# A minibinder at the surface of ribosomal protein uS5

The starting design is a 68-residue minibinder that lays its first two helices across strands and helices of its target, small ribosomal subunit protein uS5 from Bacteroides fragilis. All structures and binding effects described here are computed, not measured.

Target sequence: MAGVNNRVKITNDIELKDRLVAINRVTKVTKGGRTFSFSAIVVVGNEEGIIGWGLGKAGEVTAAIAKGVESAKKNLTRVPVLKGTVPHEQSAKFGGAEVFIKPASHGTGVVAGGAMRAVLESVGVTDVLAKSKGSSNPHNLVKATIMALGEMRDARMIAQNRGISVEKVFRG

Starting binder sequence: SREVMEFWDDIDLVFRGFLKRYSHMSKRQIVRKFMEYVSINDENQRVMRKNGITDRQVEEFVERIAAQ

Computed backbone of the complex, before any changes:
């Protein structure tokens, strides 16, 4: 994920909500014959700029979701969400999926497809325009969306990285 | 069709997983959370649109499971 420096450790102050994005049944061959397992793709977020995703595999749906949540909590990142939207346009590609995210004014709502919507709502975006092209694979869409968000920079991040005032960034 | 039968099988299995995973919520809350998953899952939506399956039909189906 872009922005490795944005990683977040879980603390007692973080209230995370999980969303199941996709689950698939997988046939597994063992010594005793065939068994079934489940692969769950989960997004977690605090609706205040923290987002993570995870993959869980288990013999039951409940356990697969729980493992997905645990995995997502180990990969939390902070992304720039300001006043319910994103700071600027950004695109990203992962696998065959290409995503495009654009800021929107208050009242627009989350205009996005299902997997992208799950990420955007989980991170706390309330107004945004988002599209995807190519792959509709939920793993690729979730990864690409989080990648795009992680590549975004707000004015405070830009000022810190360049050692210039926030006022100068807004003028330019 | 085989696709429709598999769809309903998966709905049954995943919803029963929701009942266990979110057992601290009311059954009504679990159904609402499950319908959120249905709405954001592109494969479910694709199968539903192709086969004329509505959100209400899915909701009624899982409500019957919850009432057991």
């Amino acid at each position: 994920m872009a922005g490795v420096n944005n990683r977040v450790k879980i603390t007692n102050d973080i209230e995370l909500k999980d969303r199941l994005v996709a689950i698939n049944r997988v046939t597994k061959v063992t010594k005793g014959g065939r068994t079934f397992s489940f692969s769950a793709i989960v997004v977690v977020g605090n609706e205040e700029g923290i987002i993570g995703w995870g993959l869980g595999k288990a013999g039951e749906v409940t356990a697969a979701i729980a493992k997905g949540v645990e995995s997502a909590k180990k990969n939390l990142t902070r992304v720039p969400v300001l006043k319910g939207t994103v700071p600027h346009e950004q695109s990203a590609k992962f696998g065959g999926a290409e995503v495009f995210i654009k800021p929107a004014s208050h009242g627009t709502g989350v205009v996005a497809g299902g997997a992208m919507r799950a990420v955007l709502e989980s991170v706390g975006v309330t107004d945004v325009l988002a599209k995807s092209k190519g792959s509709s694979n939920p793993h690729n869409l979730v990864k690409a969306t989080i990648m795009a968000l992680g590549e975004m920079r707000d004015a405070r991040m830009i000022a810190q990285n360049r050692g210039i005032s926030v006022e100068k960034v807004f003028r330019g | 069709s085989r696709e429709v039968m598999e769809f309903w099988d998966d709905i049954d299995l995943v919803f029963r997983g929701f009942l266990k995973r979110y057992s601290h919520m009311s059954k009504r809350q679990i159904v609402r959370k499950f319908m959120e998953y249905v709405s954001i899952n592109d494969e479910n939506q694709r199968v539903m649109r192709k086969n004329g399956i509505t959100d209400r039909q899915v909701e009624e189906f899982v409500e019957r499971i919850a009432a057991q």

On binder helix 1, Leu13, Val14 and Phe18 meet a nonpolar surface formed by target Leu20, Ile23, Phe38, Val61 and Ile65. On helix 2, Tyr37 rests against target Leu20 and Val21. Binder Asp10, Arg21 and Glu36 form salt bridges with target Arg25, Asp18 and Arg19, respectively. Each variant is made from, and compared with, the best design so far, called the parent.

## The face of helix 1

For K20Y/R21F, the predicted binding verdict is neutral. Tyr20 lies against target Thr62, as the lysine does. Phe21 keeps target Thr62 and Ile65 and adds Ala66, but gives up the salt bridge to target Asp18, which binder Lys33 takes over. The gains and losses may cancel, and the starting design remains the parent.

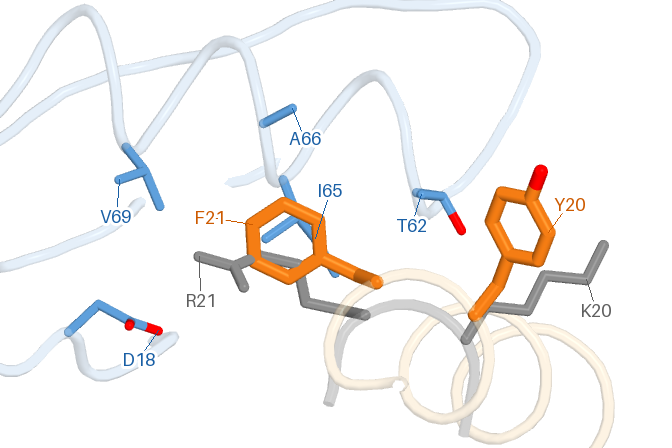
K20Y/R21F near target Asp18, Thr62, Ile65 and Ala66, with old side chains gray, new ones orange and target residues blue. The close-ups each come from a single predicted structure, whose polar contacts are dashed; the description keeps to bonds found in a majority of the models.

The L13Y/V14M variant is predicted to bind far less strongly. In the parent, Leu13 touches target Phe38, and Val14 sits against target Ile23 and Val61. The variant cannot be placed reliably, so crowding by the larger side chains is only a guess.

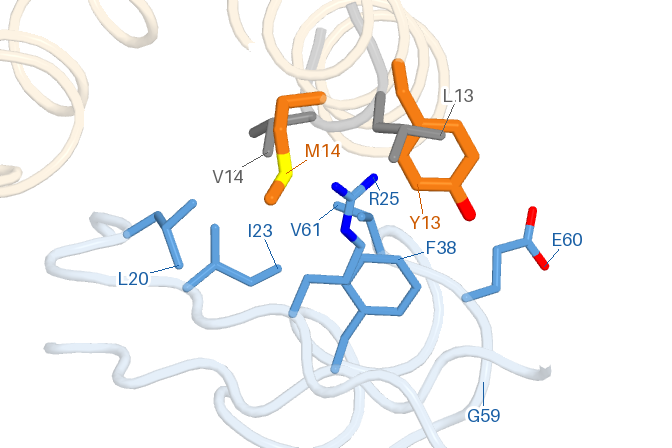
L13Y/V14M with target Ile23, Phe38 and Val61.

## Helix 2 opposite target Arg19

For the binder carrying E36D, modelled association is strongly favored over the parent. Both acids pair with target Arg19, but aspartate, one methylene shorter, no longer sits close to target Glu121, which plausibly eases charge repulsion. Elsewhere, binder Lys20 gains a salt bridge to target Glu60, and binder Arg21 loses its own to target Asp18. E36D is carried forward.

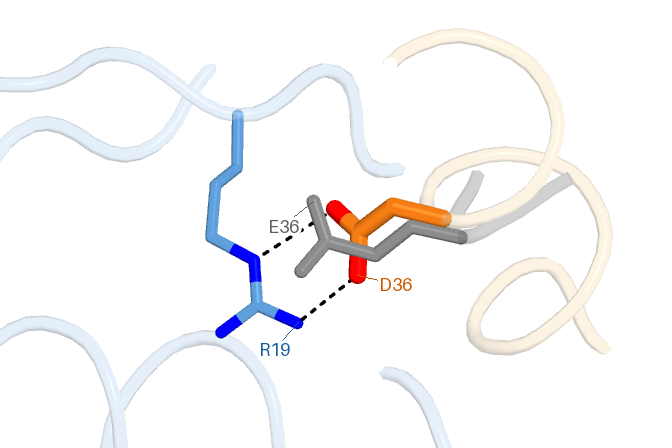
E36D beside target Arg19.

The prediction for D36S suggests poorer binding. Serine offers target Arg19 a hydrogen bond in place of a salt bridge. A small neutral group may be a weaker partner here, although several other polar contacts also shift, leaving the cause uncertain. Asp36 stays.

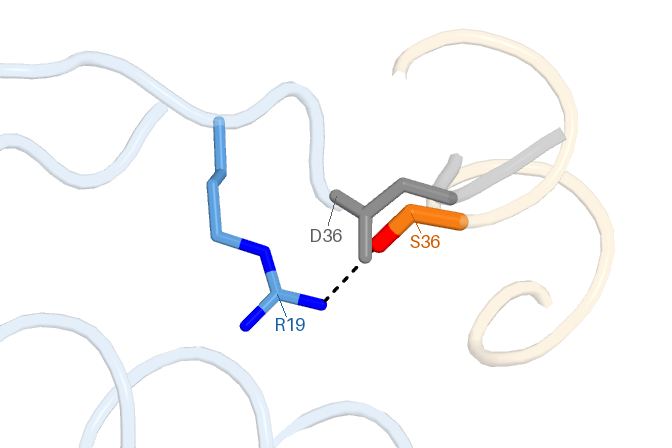
D36S beside target Arg19.

## The aromatic center and its flanks

In the model, F18V/Y22K hurts binding badly. Phe18 presses against target Leu20 and Ile65, which the smaller valine hardly reaches. Tyr22 hydrogen-bonds to target Asp18, whereas Lys22 finds no lasting partner despite its complementary charge. Either loss could account for the drop.

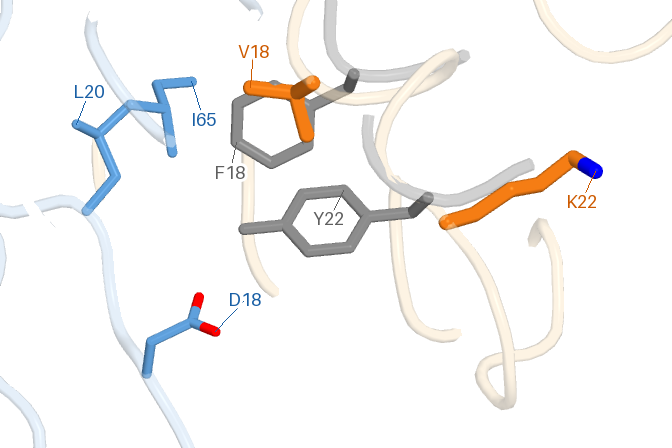
F18V/Y22K with target Asp18, Leu20 and Ile65.

The D9W/K20S variant is expected to keep the parent's affinity. Asp9 has no stable contact, while Trp9 lies on target Arg25 and Phe36. Ser20 still touches target Thr62 but lacks the salt bridge to Glu60. These helix 1 changes may offset each other, or both may matter little, and neither is kept.

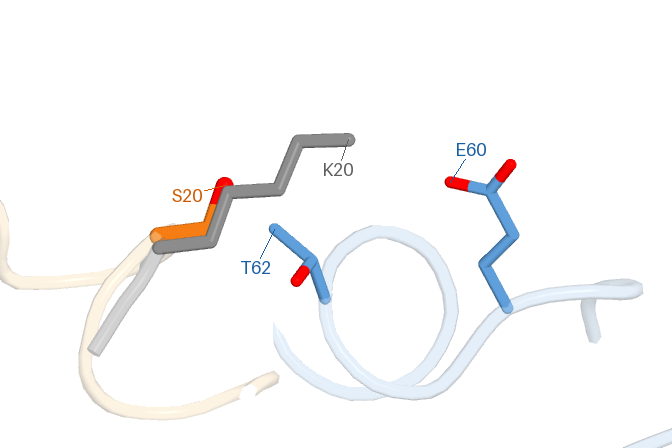
K20S with target Glu60 and Thr62.

Looking at Y37F, the computed verdict is neutral. The ring stays on target Leu20, Val21 and Ile23 and also reaches Ala22. The hydroxyl therefore seems dispensable against this nonpolar strand, though the parent retains its tyrosine.

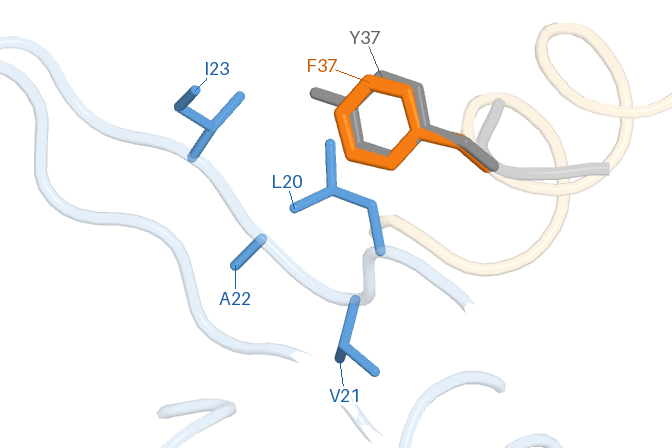
Y37F with target Leu20, Val21, Ala22 and Ile23.

The F18L variant is predicted to bind much less strongly. Leucine only grazes target Leu20 and Ile65, and binder Leu13 loses contact with target Phe38. Both effects also appear in the variant carrying Val18. Hydrophobicity alone seems insufficient here: the site apparently needs the reach and broad face of the ring.

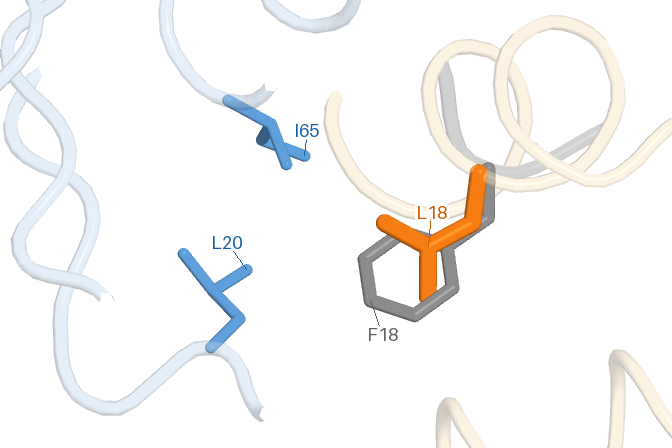
F18L with target Leu20 and Ile65.

## Around the rim

With K33Y/D42V, computed association is strongly disfavored relative to the parent. Lys33 on helix 2 donates a hydrogen bond to the backbone of target Asp18, while tyrosine merely brushes Lys17 and Asp18. Binder position 42, on helix 3, has only glancing contacts before and after. Binder Asn41 also loses its hydrogen bond to the backbone of target Val21. The lost bonds may explain the result, but neither replacement can be singled out.

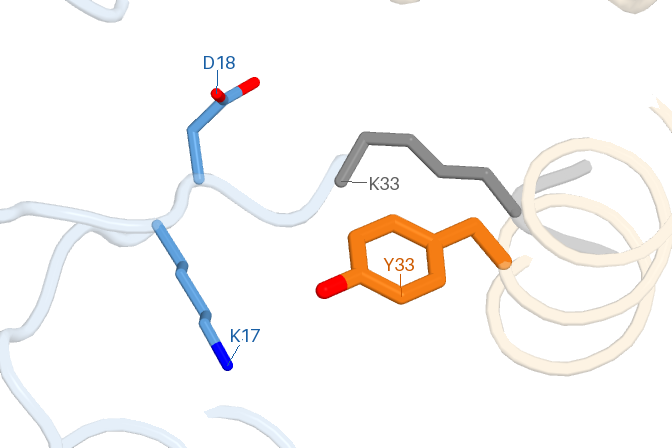
K33Y with target Lys17 and Asp18.

Modelling D10E/I40V suggests essentially unchanged binding. Glu10 keeps its charge but loses the salt bridge to target Arg25 and only skims Ile23. On helix 2, Val40 stays on target Gly114 and trades Val21 for Ala118. The bridge from position 10 appears not to be essential.

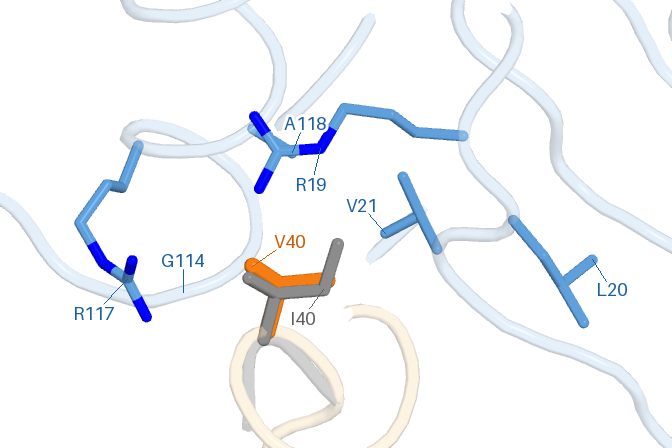
I40V, from the D10E/I40V variant, with target Val21, Gly114 and Ala118.

Evaluated alone, I40V neither helps nor hurts predicted binding. Valine again exchanges target Val21 for Ala118, and binder Asp42 gains a hydrogen bond to the backbone of target Gly114. Either branched side chain seems to suit this spot, and the parent keeps Ile40.

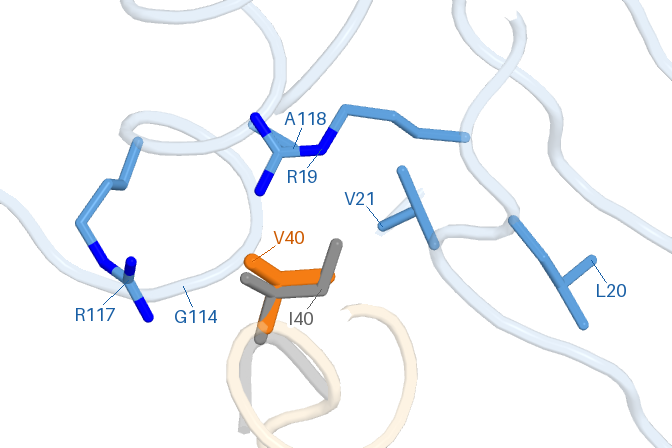
I40V with target Val21, Gly114 and Ala118.

The K20G/D36Q variant is expected to match the parent's affinity. The salt bridges to target Glu60 and Arg19 both disappear, leaving faint contacts with Thr62 and Arg19, while binder Arg21 regains its bridge to target Asp18. A charge at position 36 is thus not always required. The contacts do not explain why this pair is tolerated when D36S is not.

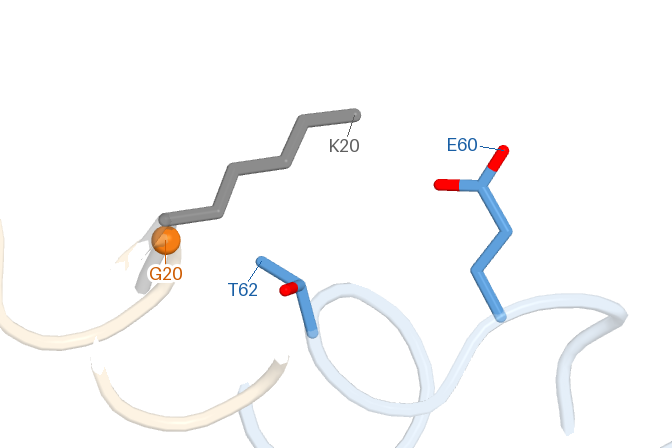
K20G with target Glu60 and Thr62.

## Along the target's strands and neighboring helix

For L13Y, the predicted verdict is unfavorable. Tyrosine keeps leucine's contact with target Phe38 and adds Val61. However, the backbone hydrogen bond to target Thr62 moves from binder Gly17 to Arg21, and Lys20 loses its salt bridge. The larger, more polar side chain may fit this nonpolar patch less well despite touching more of it.

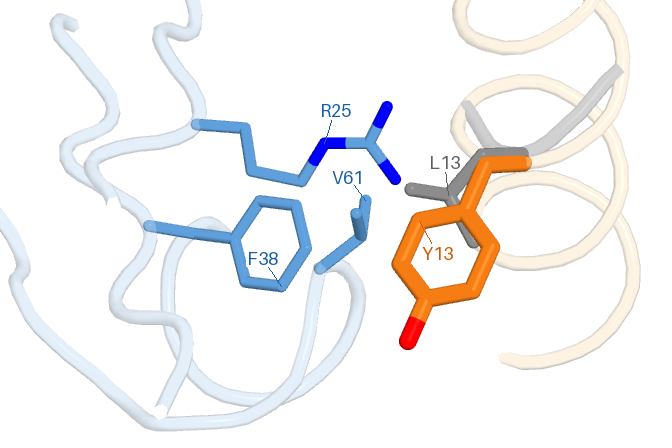
L13Y with target Arg25, Phe38 and Val61.

The K20L variant is modelled to bind about as strongly as the parent. Leucine rests on target Thr62 without the bridge to Glu60, and the backbone hydrogen bond again moves from binder Gly17 to Arg21. Since these shifts are tolerated here, they probably do not explain the L13Y penalty by themselves.

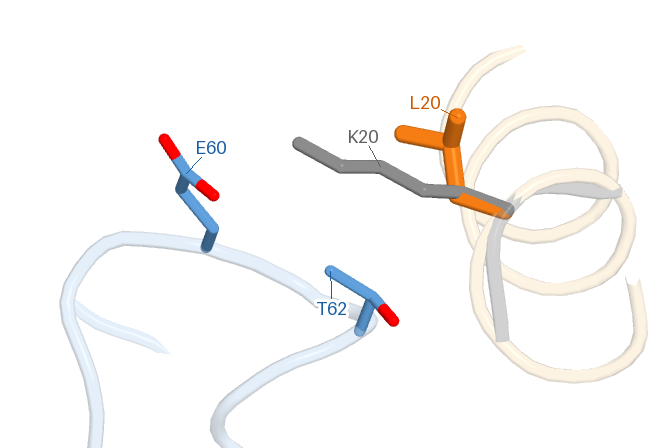
K20L with target Glu60 and Thr62.

For the binder carrying Y37E, predicted association is heavily disfavored. Tyr37 covers target Leu20, Val21 and Ile23, whereas the variant yields no trustworthy bound arrangement. Removing the ring and putting a charge against nonpolar side chains is a likely cause.

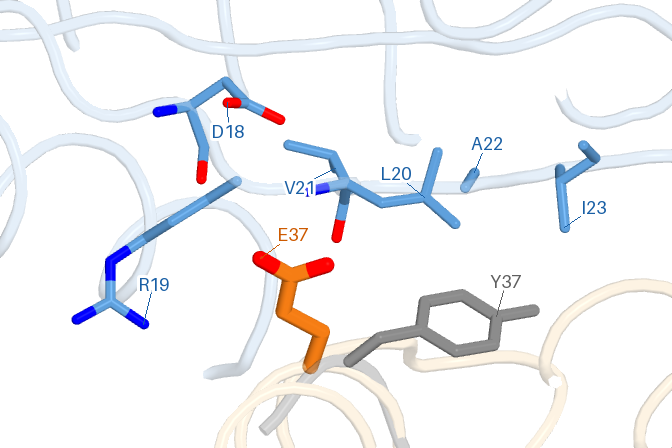
Y37E with target Leu20, Val21 and Ile23.

## Against the target's helices

The calculation for R21L/I40V suggests better binding. Leu21 keeps arginine's contacts with target Thr62 and Ile65 and adds Ala66. Val40 moves from target Val21 to Ala118, and binder Asp42 again bonds to the backbone of target Gly114. Because I40V alone is neutral on the same parent, the gain probably comes from Leu21, alone or together with Val40. Arg21 has no salt bridge to lose in this parent, so a nonpolar side chain may suit that helix face better. Both replacements are carried forward.

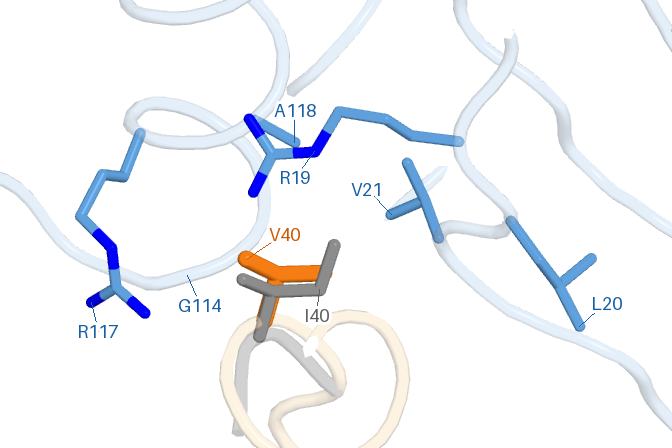
I40V, from the R21L/I40V variant, with target Val21, Gly114 and Ala118.

In the model, L21Y/N41S neither helps nor hurts binding. Tyr21 extends leucine's contacts to target Val69, while Ser41, in the loop after helix 2, loses the hydrogen bond to the backbone of target Val21. One change may balance the other, and the parent stands.

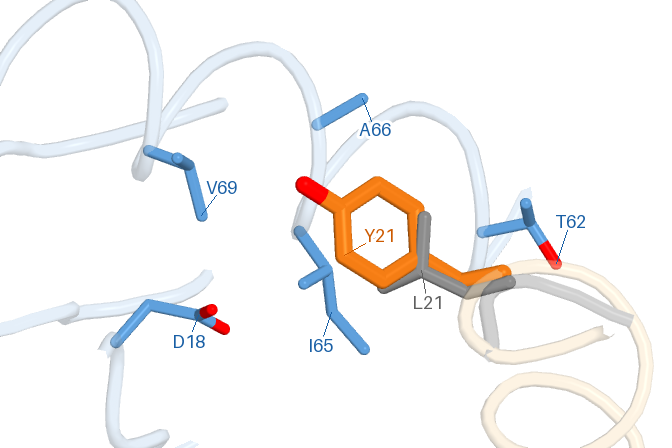
L21Y with target Thr62, Ile65, Ala66 and Val69.

## Helix 1 opposite target Arg25

The D10M/N51H variant is predicted to gain slightly in affinity. Met10 replaces the salt bridge to target Arg25 with packing against the same residue, whose side chain has a nonpolar stretch. Position 51, on helix 3, stays out of regular contact with either side chain. Neither replacement is tested alone, so the credit is unassigned, and both are kept.

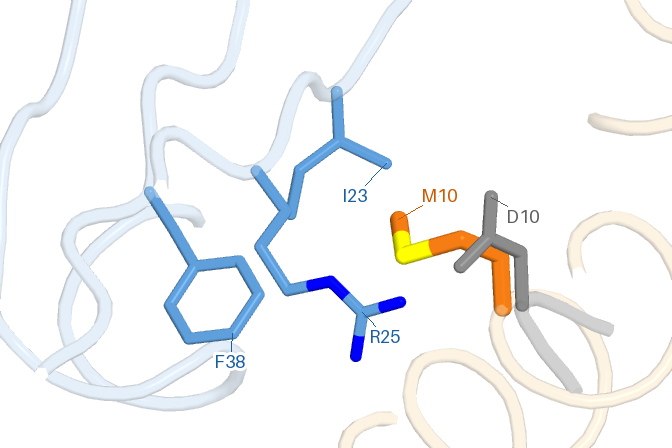
D10M with target Ile23, Arg25 and Phe38.

## The whole interface

The best design carries D10M/R21L/E36D/I40V/N51H. It is predicted to bind far better than the start, and its interface is modelled with confidence.

Final binder sequence: SREVMEFWDMIDLVFRGFLKLYSHMSKRQIVRKFMDYVSVNDENQRVMRKHGITDRQVEEFVERIAAQ

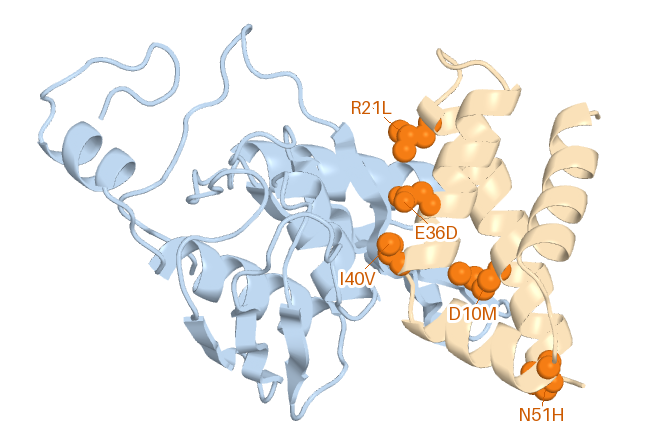
The final complex, with the target pale blue, the binder pale orange and side chains that differ from the start as orange spheres.

The predictions favor an aromatic center over target Leu20 and its neighbors: phenylalanine at binder position 18, and tyrosine or phenylalanine at 37. Around it, they favor Leu13 and Val14, leucine at 21 against target Thr62 and Ile65, and either valine or isoleucine at 40. Opposite target Arg19, position 36 does much better with aspartate than with glutamate. Binder Tyr22, Lys33 and Asn41 supply hydrogen bonds that seem worth keeping, though none is tested alone, while positions 10 and 20 accept varied side chains.

The changes to avoid are a smaller side chain at 18, an acid at 37, tyrosine at 13, and serine or glutamate at 36. Overall, the predictions favor a well-fitted nonpolar center with no acid near target Glu121, and they often tolerate the loss of a salt bridge at the rim.